Changing an antibody Fv against an archaeal LysR family transcriptional regulator

Target sequence: MKLKAKVWLERDGWPLLGEGRARLLEAIDEERSILKAAEKLEMSYRHAWGIIQRVNKAWGEDVVRSARGGKKGGKTELTANGRALLNEYHEKVATLERFLR

Starting Fv: VH: EVQLVESGGGLVQPGGSLRLSCATSGYSISKGFMHWMRQAPGKGLEWVAGISGYTGSTSYADSVKGRFTISVDKSKNTLYLQMNSLRAEDTAVYYCARNLYYTSSLSGTLFNVWGQGTLVTVSS VL: DIQMTQSPSSLSASVGDRVTITCRASQDISGSLNWYQQKPGKAPKLLIYYAKYLRSGVPSRFSGSGSGTDYTLTISSLQPEDFATYYCQQSETVPLTFGAGTKVEIK

In silico complex, binder last:
Amino acid sequence: MKLKAKVWLERDGWPLLGEGRARLLEAIDEERSILKAAEKLEMSYRHAWGIIQRVNKAWGEDVVRSARGGKKGGKTELTANGRALLNEYHEKVATLERFLR
Amino acid sequence: EVQLVESGGGLVQPGGSLRLSCATSGYSISKGFMHWMRQAPGKGLEWVAGISGYTGSTSYADSVKGRFTISVDKSKNTLYLQMNSLRAEDTAVYYCARNLYYTSSLSGTLFNVWGQGTLVTVSS
Amino acid sequence: DIQMTQSPSSLSASVGDRVTITCRASQDISGSLNWYQQKPGKAPKLLIYYAKYLRSGVPSRFSGSGSGTDYTLTISSLQPEDFATYYCQQSETVPLTFGAGTKVEIK
């Protein structure tokens, strides 16, 4: 028998990032496309975009961008700010998982 | 806590071979990227090689391509660096390190956990 | 390959001084810049990641800034434990590359 927990980050009382939103950002980085990430996670593009906008607002920074505009055509990627947010989430989760063992 | 422990360093003649190990605990190496860095005595840091624990995809610095092989043994949770055709300029402390944080590629890599290092001396 | 030019190569400072270290990339790295501290005989420790984010447990006297090609690490009031060598590292492209280091010494 194992103890399990669900966790999410908040900022100023607003939900910021939990497992589901983190998976969306990871999928965007993997697929280089919001549309393909949404399809992989079985959600609509509109819903995925709404999540991104809520994350941007709570984080205070844009978390996605068009990759290196003008070079090979715009692909979607995480910004450094978005990678920082994912890093913060994973650090907190890893710390909690060590405690729960 | 995540711990990385290097071993296998030592004195070796030019042209020789050596295999470094990095035992990991508190972390599954199948869940991320692992790397080797090195630092020649009194010098700066150099990235040597990286491997995806997800896909097994590898990458190498030009200075070691064709001579060094990075690999993992998932059942032993251990990272390896096979070093062949060693040269004097390969003399360094070798560190294993990992990027705890998510990335789908080597872009965005940072090294938040490092081992203690193991010294490799290549000398006649 | 992206080359990282770090300056100064060394500096002498007193406890309480404000210390600034710079790092210039040979091309735009879009904030994908990390800072490490290394003391003699020890492995490097990550201080700041993605230009400006302070790793948990790192004192707030450390800060990072910059964008594009130019990045700065600042120690607002140097403490005795801050005498070390500092490295920047870019993660925009492979091969991952480090600056040559800045040694901060006691005056």

The site on this LysR family regulator is largely helical. It includes the acidic pair D29 and E30, a stretch carrying A80, N81, R83, A84 and N87, and residues W59 and E61. At the start, CDR-H3 of the heavy chain (HC) reaches the acidic pair and N87, while CDR-L2 of the light chain (LC) covers the alanines and their neighbours.

Binder residues carry the prefix HC or LC, and those without it belong to the target. Numbering is sequential along each chain rather than by an antibody scheme. All structures and binding effects here come from computation, not experiment. The baseline is the best design so far, initially the starting Fv.

1. Q: What does changing HC T to Y at position 103 do? A: Predicted affinity is about the same, so the baseline stays. The threonine in CDR-H3 grazes R83, and the tyrosine only grazes D29. Meanwhile, HC Y101 loses contact with N87, and HC Y102 loses its hydrogen bond to E30.

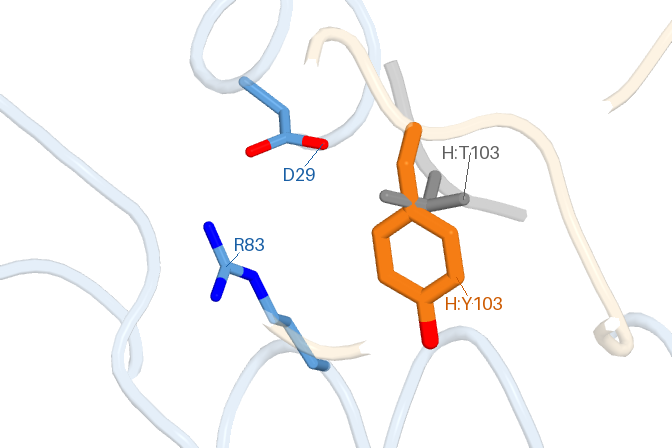
HC T to Y at position 103, with the old side chain gray, the new one orange, and target D29 and R83 blue. The close-ups each come from a single predicted structure, whose polar contacts are dashed; only those that persist from model to model count as bonds in the text.

2. Q: How does LC Y to F at position 49 fare? A: Predicted affinity is lower, and the change is dropped. This framework tyrosine rests against A84, whereas phenylalanine also touches N87 and E88. More contact is not enough, perhaps because these polar neighbours prefer a side chain with a polar tip.

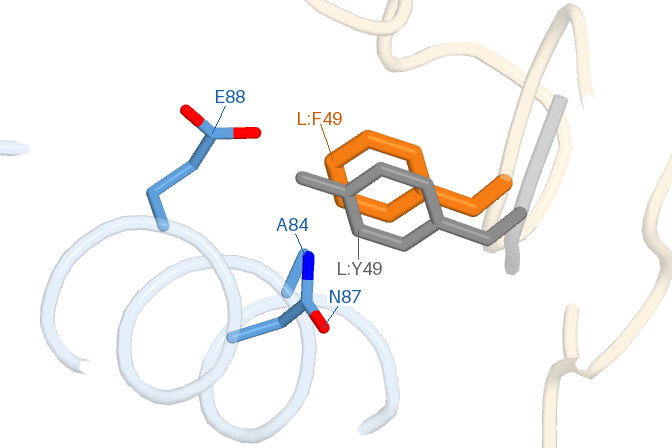
LC Y to F at position 49, with target A84, N87 and E88.

3. Q: What follows from HC S to R at position 104? A: The design is roughly level with the baseline in predicted affinity and is set aside. Serine hydrogen-bonds to the side chain and backbone of D29, while arginine keeps only the packing against E30. HC Y102 switches its hydrogen bond from E30 to D29, which may compensate.

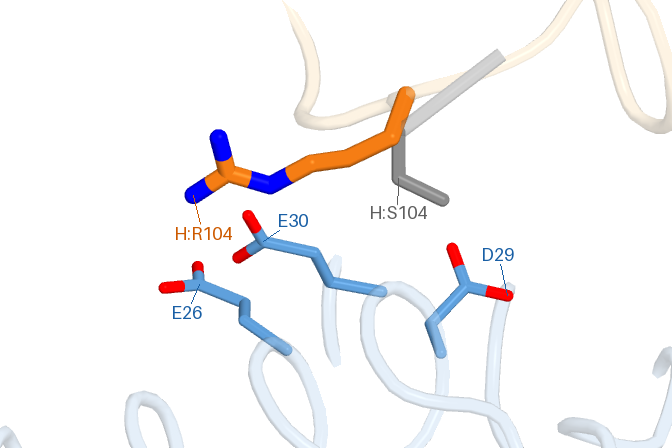
HC S to R at position 104, with target E26, D29 and E30.

4. Q: What about combining HC Y to F at position 101, LC Y to R at position 50 and LC Y to K at position 53? A: Predicted affinity is far lower, and none is kept. In the baseline, HC Y101 lies against N87, and LC Y50 covers A80, R83 and A84. LC Y53 meets W59 and A84 and hydrogen-bonds to N81. The variant cannot be placed reliably on the target, and no single change can be blamed.

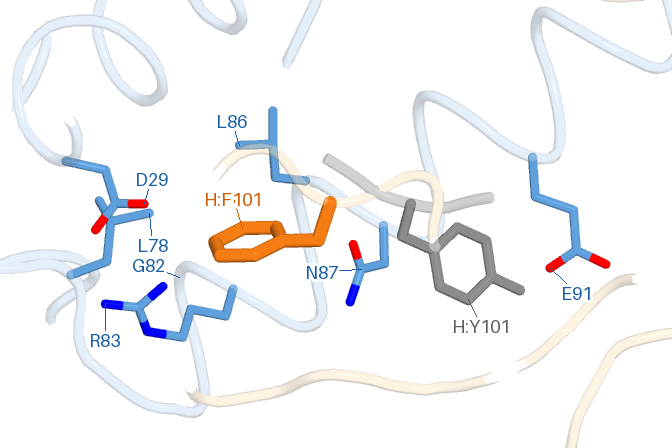
HC Y to F at position 101, with target residues including R83, N87 and E91.

5. Q: What happens with LC Y to L at position 50 alone? A: This design has far lower predicted affinity and is discarded. No dependable binding arrangement emerges. Leucine is hydrophobic but lacks the broad ring, which probably suits the surface formed by A80, R83 and A84.

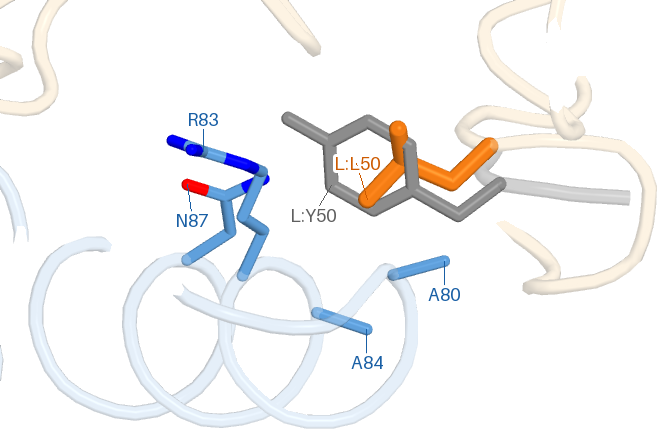
LC Y to L at position 50, with target A80, R83, A84 and N87.

6. Q: How does HC Y to E at position 101 compare? A: Predicted affinity is far lower, so tyrosine stays. A negative charge replaces the ring that rests on N87. Lost packing or repulsion from nearby E91 could be responsible, but the variant's placement is too uncertain to tell.

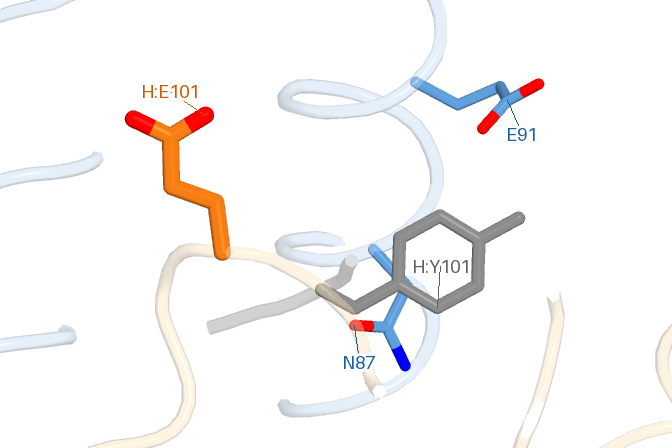
HC Y to E at position 101, laid onto the earlier design's pose, with target N87 and E91.

7. Q: What comes of LC Y to N at position 50? A: Again predicted affinity is far lower, and the baseline holds. There is no trustworthy model of the new contacts. Since small, polar asparagine fares poorly just as leucine does, the likely loss is the ring's coverage of A80, R83 and A84.

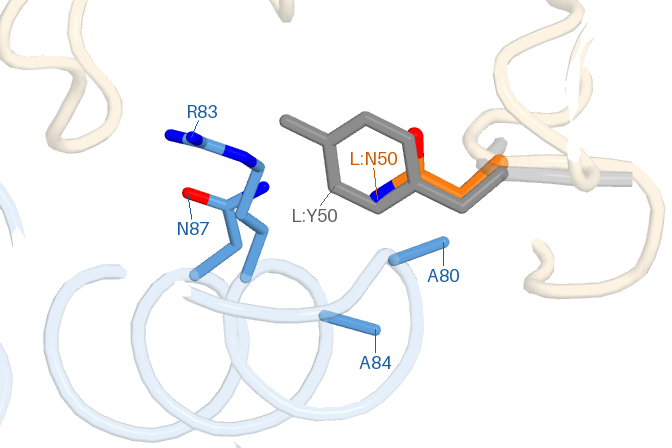
LC Y to N at position 50, with target A80, R83, A84 and N87.

8. Q: What is the effect of HC S to G at position 107? A: The result is far lower predicted affinity, and the change is dropped. This CDR-H3 serine only brushes R83, and the variant has no reliable placement, so contacts do not explain the loss. Glycine may make the loop too flexible.

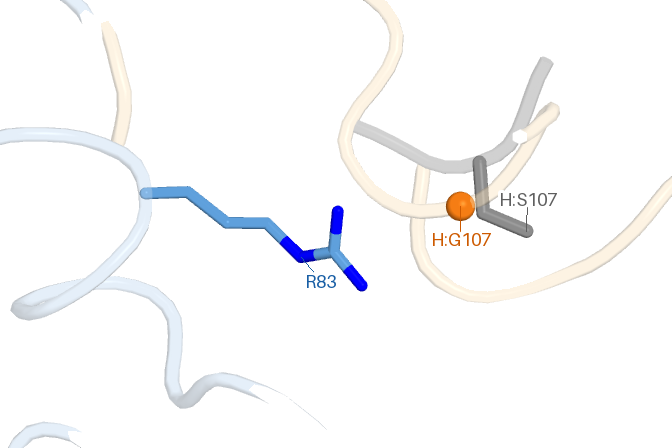
HC S to G at position 107, with target R83.

9. Q: What is the effect of HC S to K at position 107? A: Predicted affinity is higher, and this design becomes the baseline. Where serine hardly reaches the target, lysine forms a salt bridge with E77, packs against R83 and hydrogen-bonds to it through the loop's backbone. These gains appear to outweigh the nearby positive charge of R65.

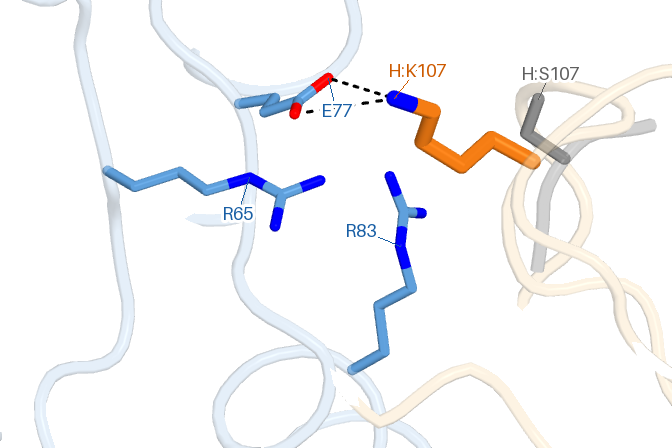
HC S to K at position 107, with target R65, E77 and R83.

10. Q: How does HC S to G at position 104 fare? A: Predicted affinity hardly moves, and serine stays. Glycine gives up the hydrogen bond to D29 and the packing against E30, which suggests that these contacts contribute little overall.

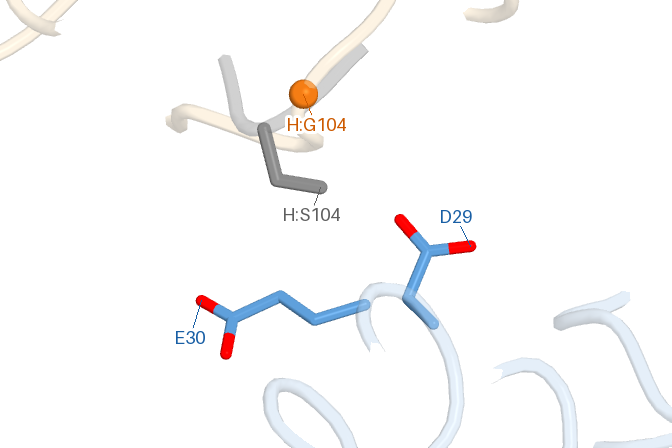
HC S to G at position 104, with target D29 and E30.

11. Q: What about combining HC Y to K at position 54, HC T to Y at position 103 and LC Y to Q at position 49? A: Together they give higher predicted affinity, and all enter the baseline. Neither HC position holds a steady contact beforehand. Now HC K54, in CDR-H2, forms a salt bridge with E30, and HC Y103 hydrogen-bonds to N87. LC Q49 trades the tyrosine's A84 packing and E88 hydrogen bond for a hydrogen bond to N87. Further hydrogen bonds link HC Y101 to E91 and the HC S104 backbone to D29. The credit belongs to the set.

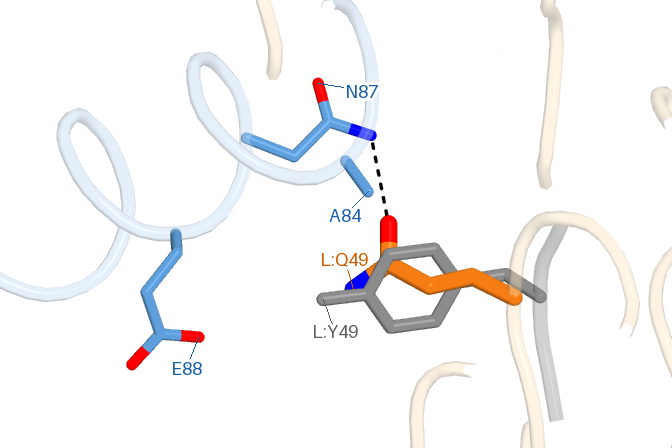
LC Y to Q at position 49, with target A84, N87 and E88.

12. Q: What does reverting HC Y to T at position 103 do? A: Predicted affinity is essentially unchanged, so the baseline keeps tyrosine. Threonine loses the hydrogen bond to N87, and neighbouring loop residues lose hydrogen bonds to E91, E30 and D29. The contacts do not explain why this costs so little, but the previous gain seems not to depend on HC Y103.

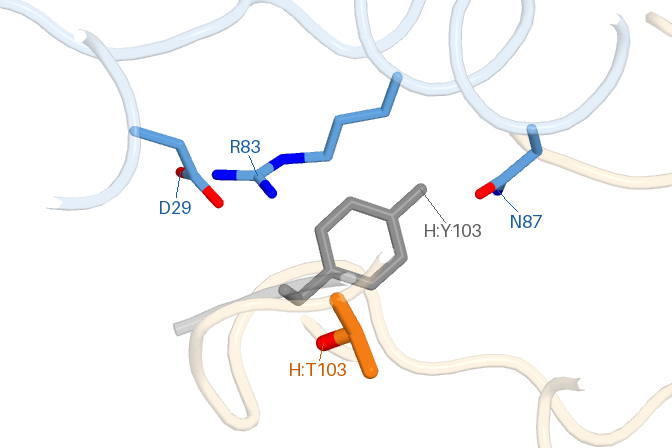
HC Y to T at position 103, with target D29, R83 and N87.

13. Q: What follows from HC S to R at position 104, LC Y to V at position 50 and LC Y to Q at position 53 together? A: Predicted affinity is lower, and the set is dropped. HC R104 loses serine's hydrogen bonds to D29. LC V50 keeps both alanine contacts but misses R83, and LC Q53 retains W59 and the N81 hydrogen bond but leaves A84. The binder shifts, gaining some CDR-H3 packing while losing hydrogen bonds to E91 and E30. Removing the rings may matter, though no change is isolated.

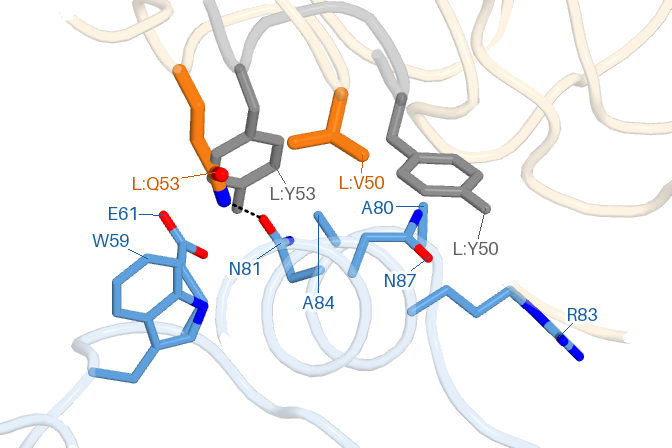
LC Y to Q at position 53 and Y to V at position 50, with target residues including W59, A80, N81, R83 and A84.

14. Q: How does LC Y to R at position 53 compare? A: It has lower predicted affinity than the baseline, which stands. Arginine keeps the W59 contact and N81 hydrogen bond and adds a salt bridge with E61, but no longer packs against N81 or A84. The binder shifts, and CDR-H3 loses hydrogen bonds to E91, E30 and N87. The ring's fit apparently matters more than an added charge pair.

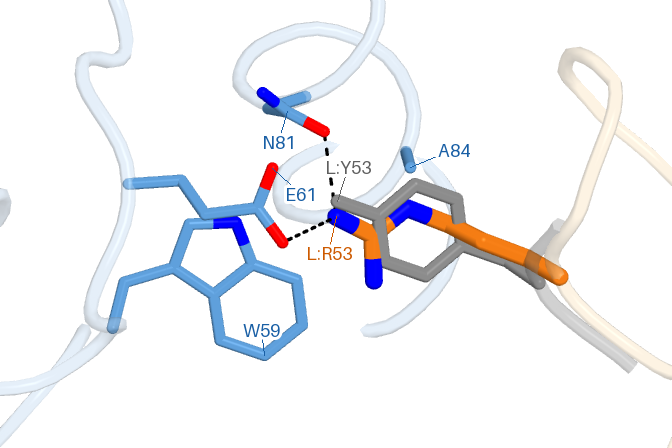
LC Y to R at position 53, with target W59, E61, N81 and A84.

15. Q: What happens with LC S to Y at position 32? A: Predicted affinity is higher, making this the new baseline. The CDR-L1 serine scarcely meets A80. Tyrosine lies against A80 and R83 and hydrogen-bonds to R83 and the L78 backbone. Its longer reach plausibly fills unused space, outweighing the loss of the HC Y102 hydrogen bond and HC S104 packing at E30.

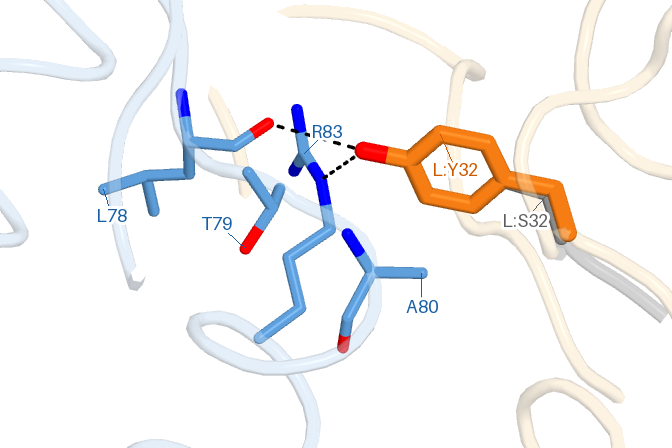
LC S to Y at position 32, with target L78, T79, A80 and R83.

Design 15 is the best overall, with far higher predicted affinity than the start and a confidently modelled interface. It carries HC K54, HC Y103, HC K107, LC Y32 and LC Q49.

Final Fv: VH: EVQLVESGGGLVQPGGSLRLSCATSGYSISKGFMHWMRQAPGKGLEWVAGISGKTGSTSYADSVKGRFTISVDKSKNTLYLQMNSLRAEDTAVYYCARNLYYYSSLKGTLFNVWGQGTLVTVSS VL: DIQMTQSPSSLSASVGDRVTITCRASQDISGYLNWYQQKPGKAPKLLIQYAKYLRSGVPSRFSGSGSGTDYTLTISSLQPEDFATYYCQQSETVPLTFGAGTKVEIK

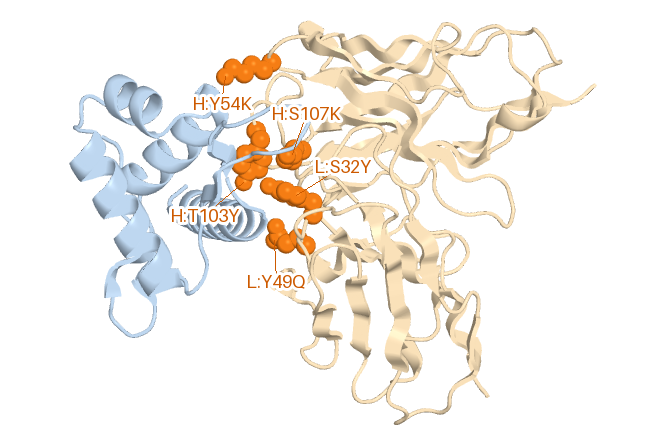
The whole final complex, with the target pale blue, the binder pale orange, and side chains that differ from the start as orange spheres.

For this target, the predictions favor tyrosines over the stretch from A80 to A84: LC Y32, LC Y50 and LC Y53, the last also reaching W59. They favor HC Y101 against N87 and E91, and a long, positive side chain at HC position 107 to reach E77. LC K52 pairs with E61, although its contribution is untested.

A polar side chain seems to suit LC position 49. However, LC Q49 and HC K54 are supported only as part of a set, and the HC K54 salt bridge is not among the final contacts. HC positions 103 and 104 tolerate the single changes tried. The predictions argue against replacing the CDR-L2 rings with smaller or charged side chains, and against glutamate at HC position 101, glycine at HC position 107 and phenylalanine at LC position 49.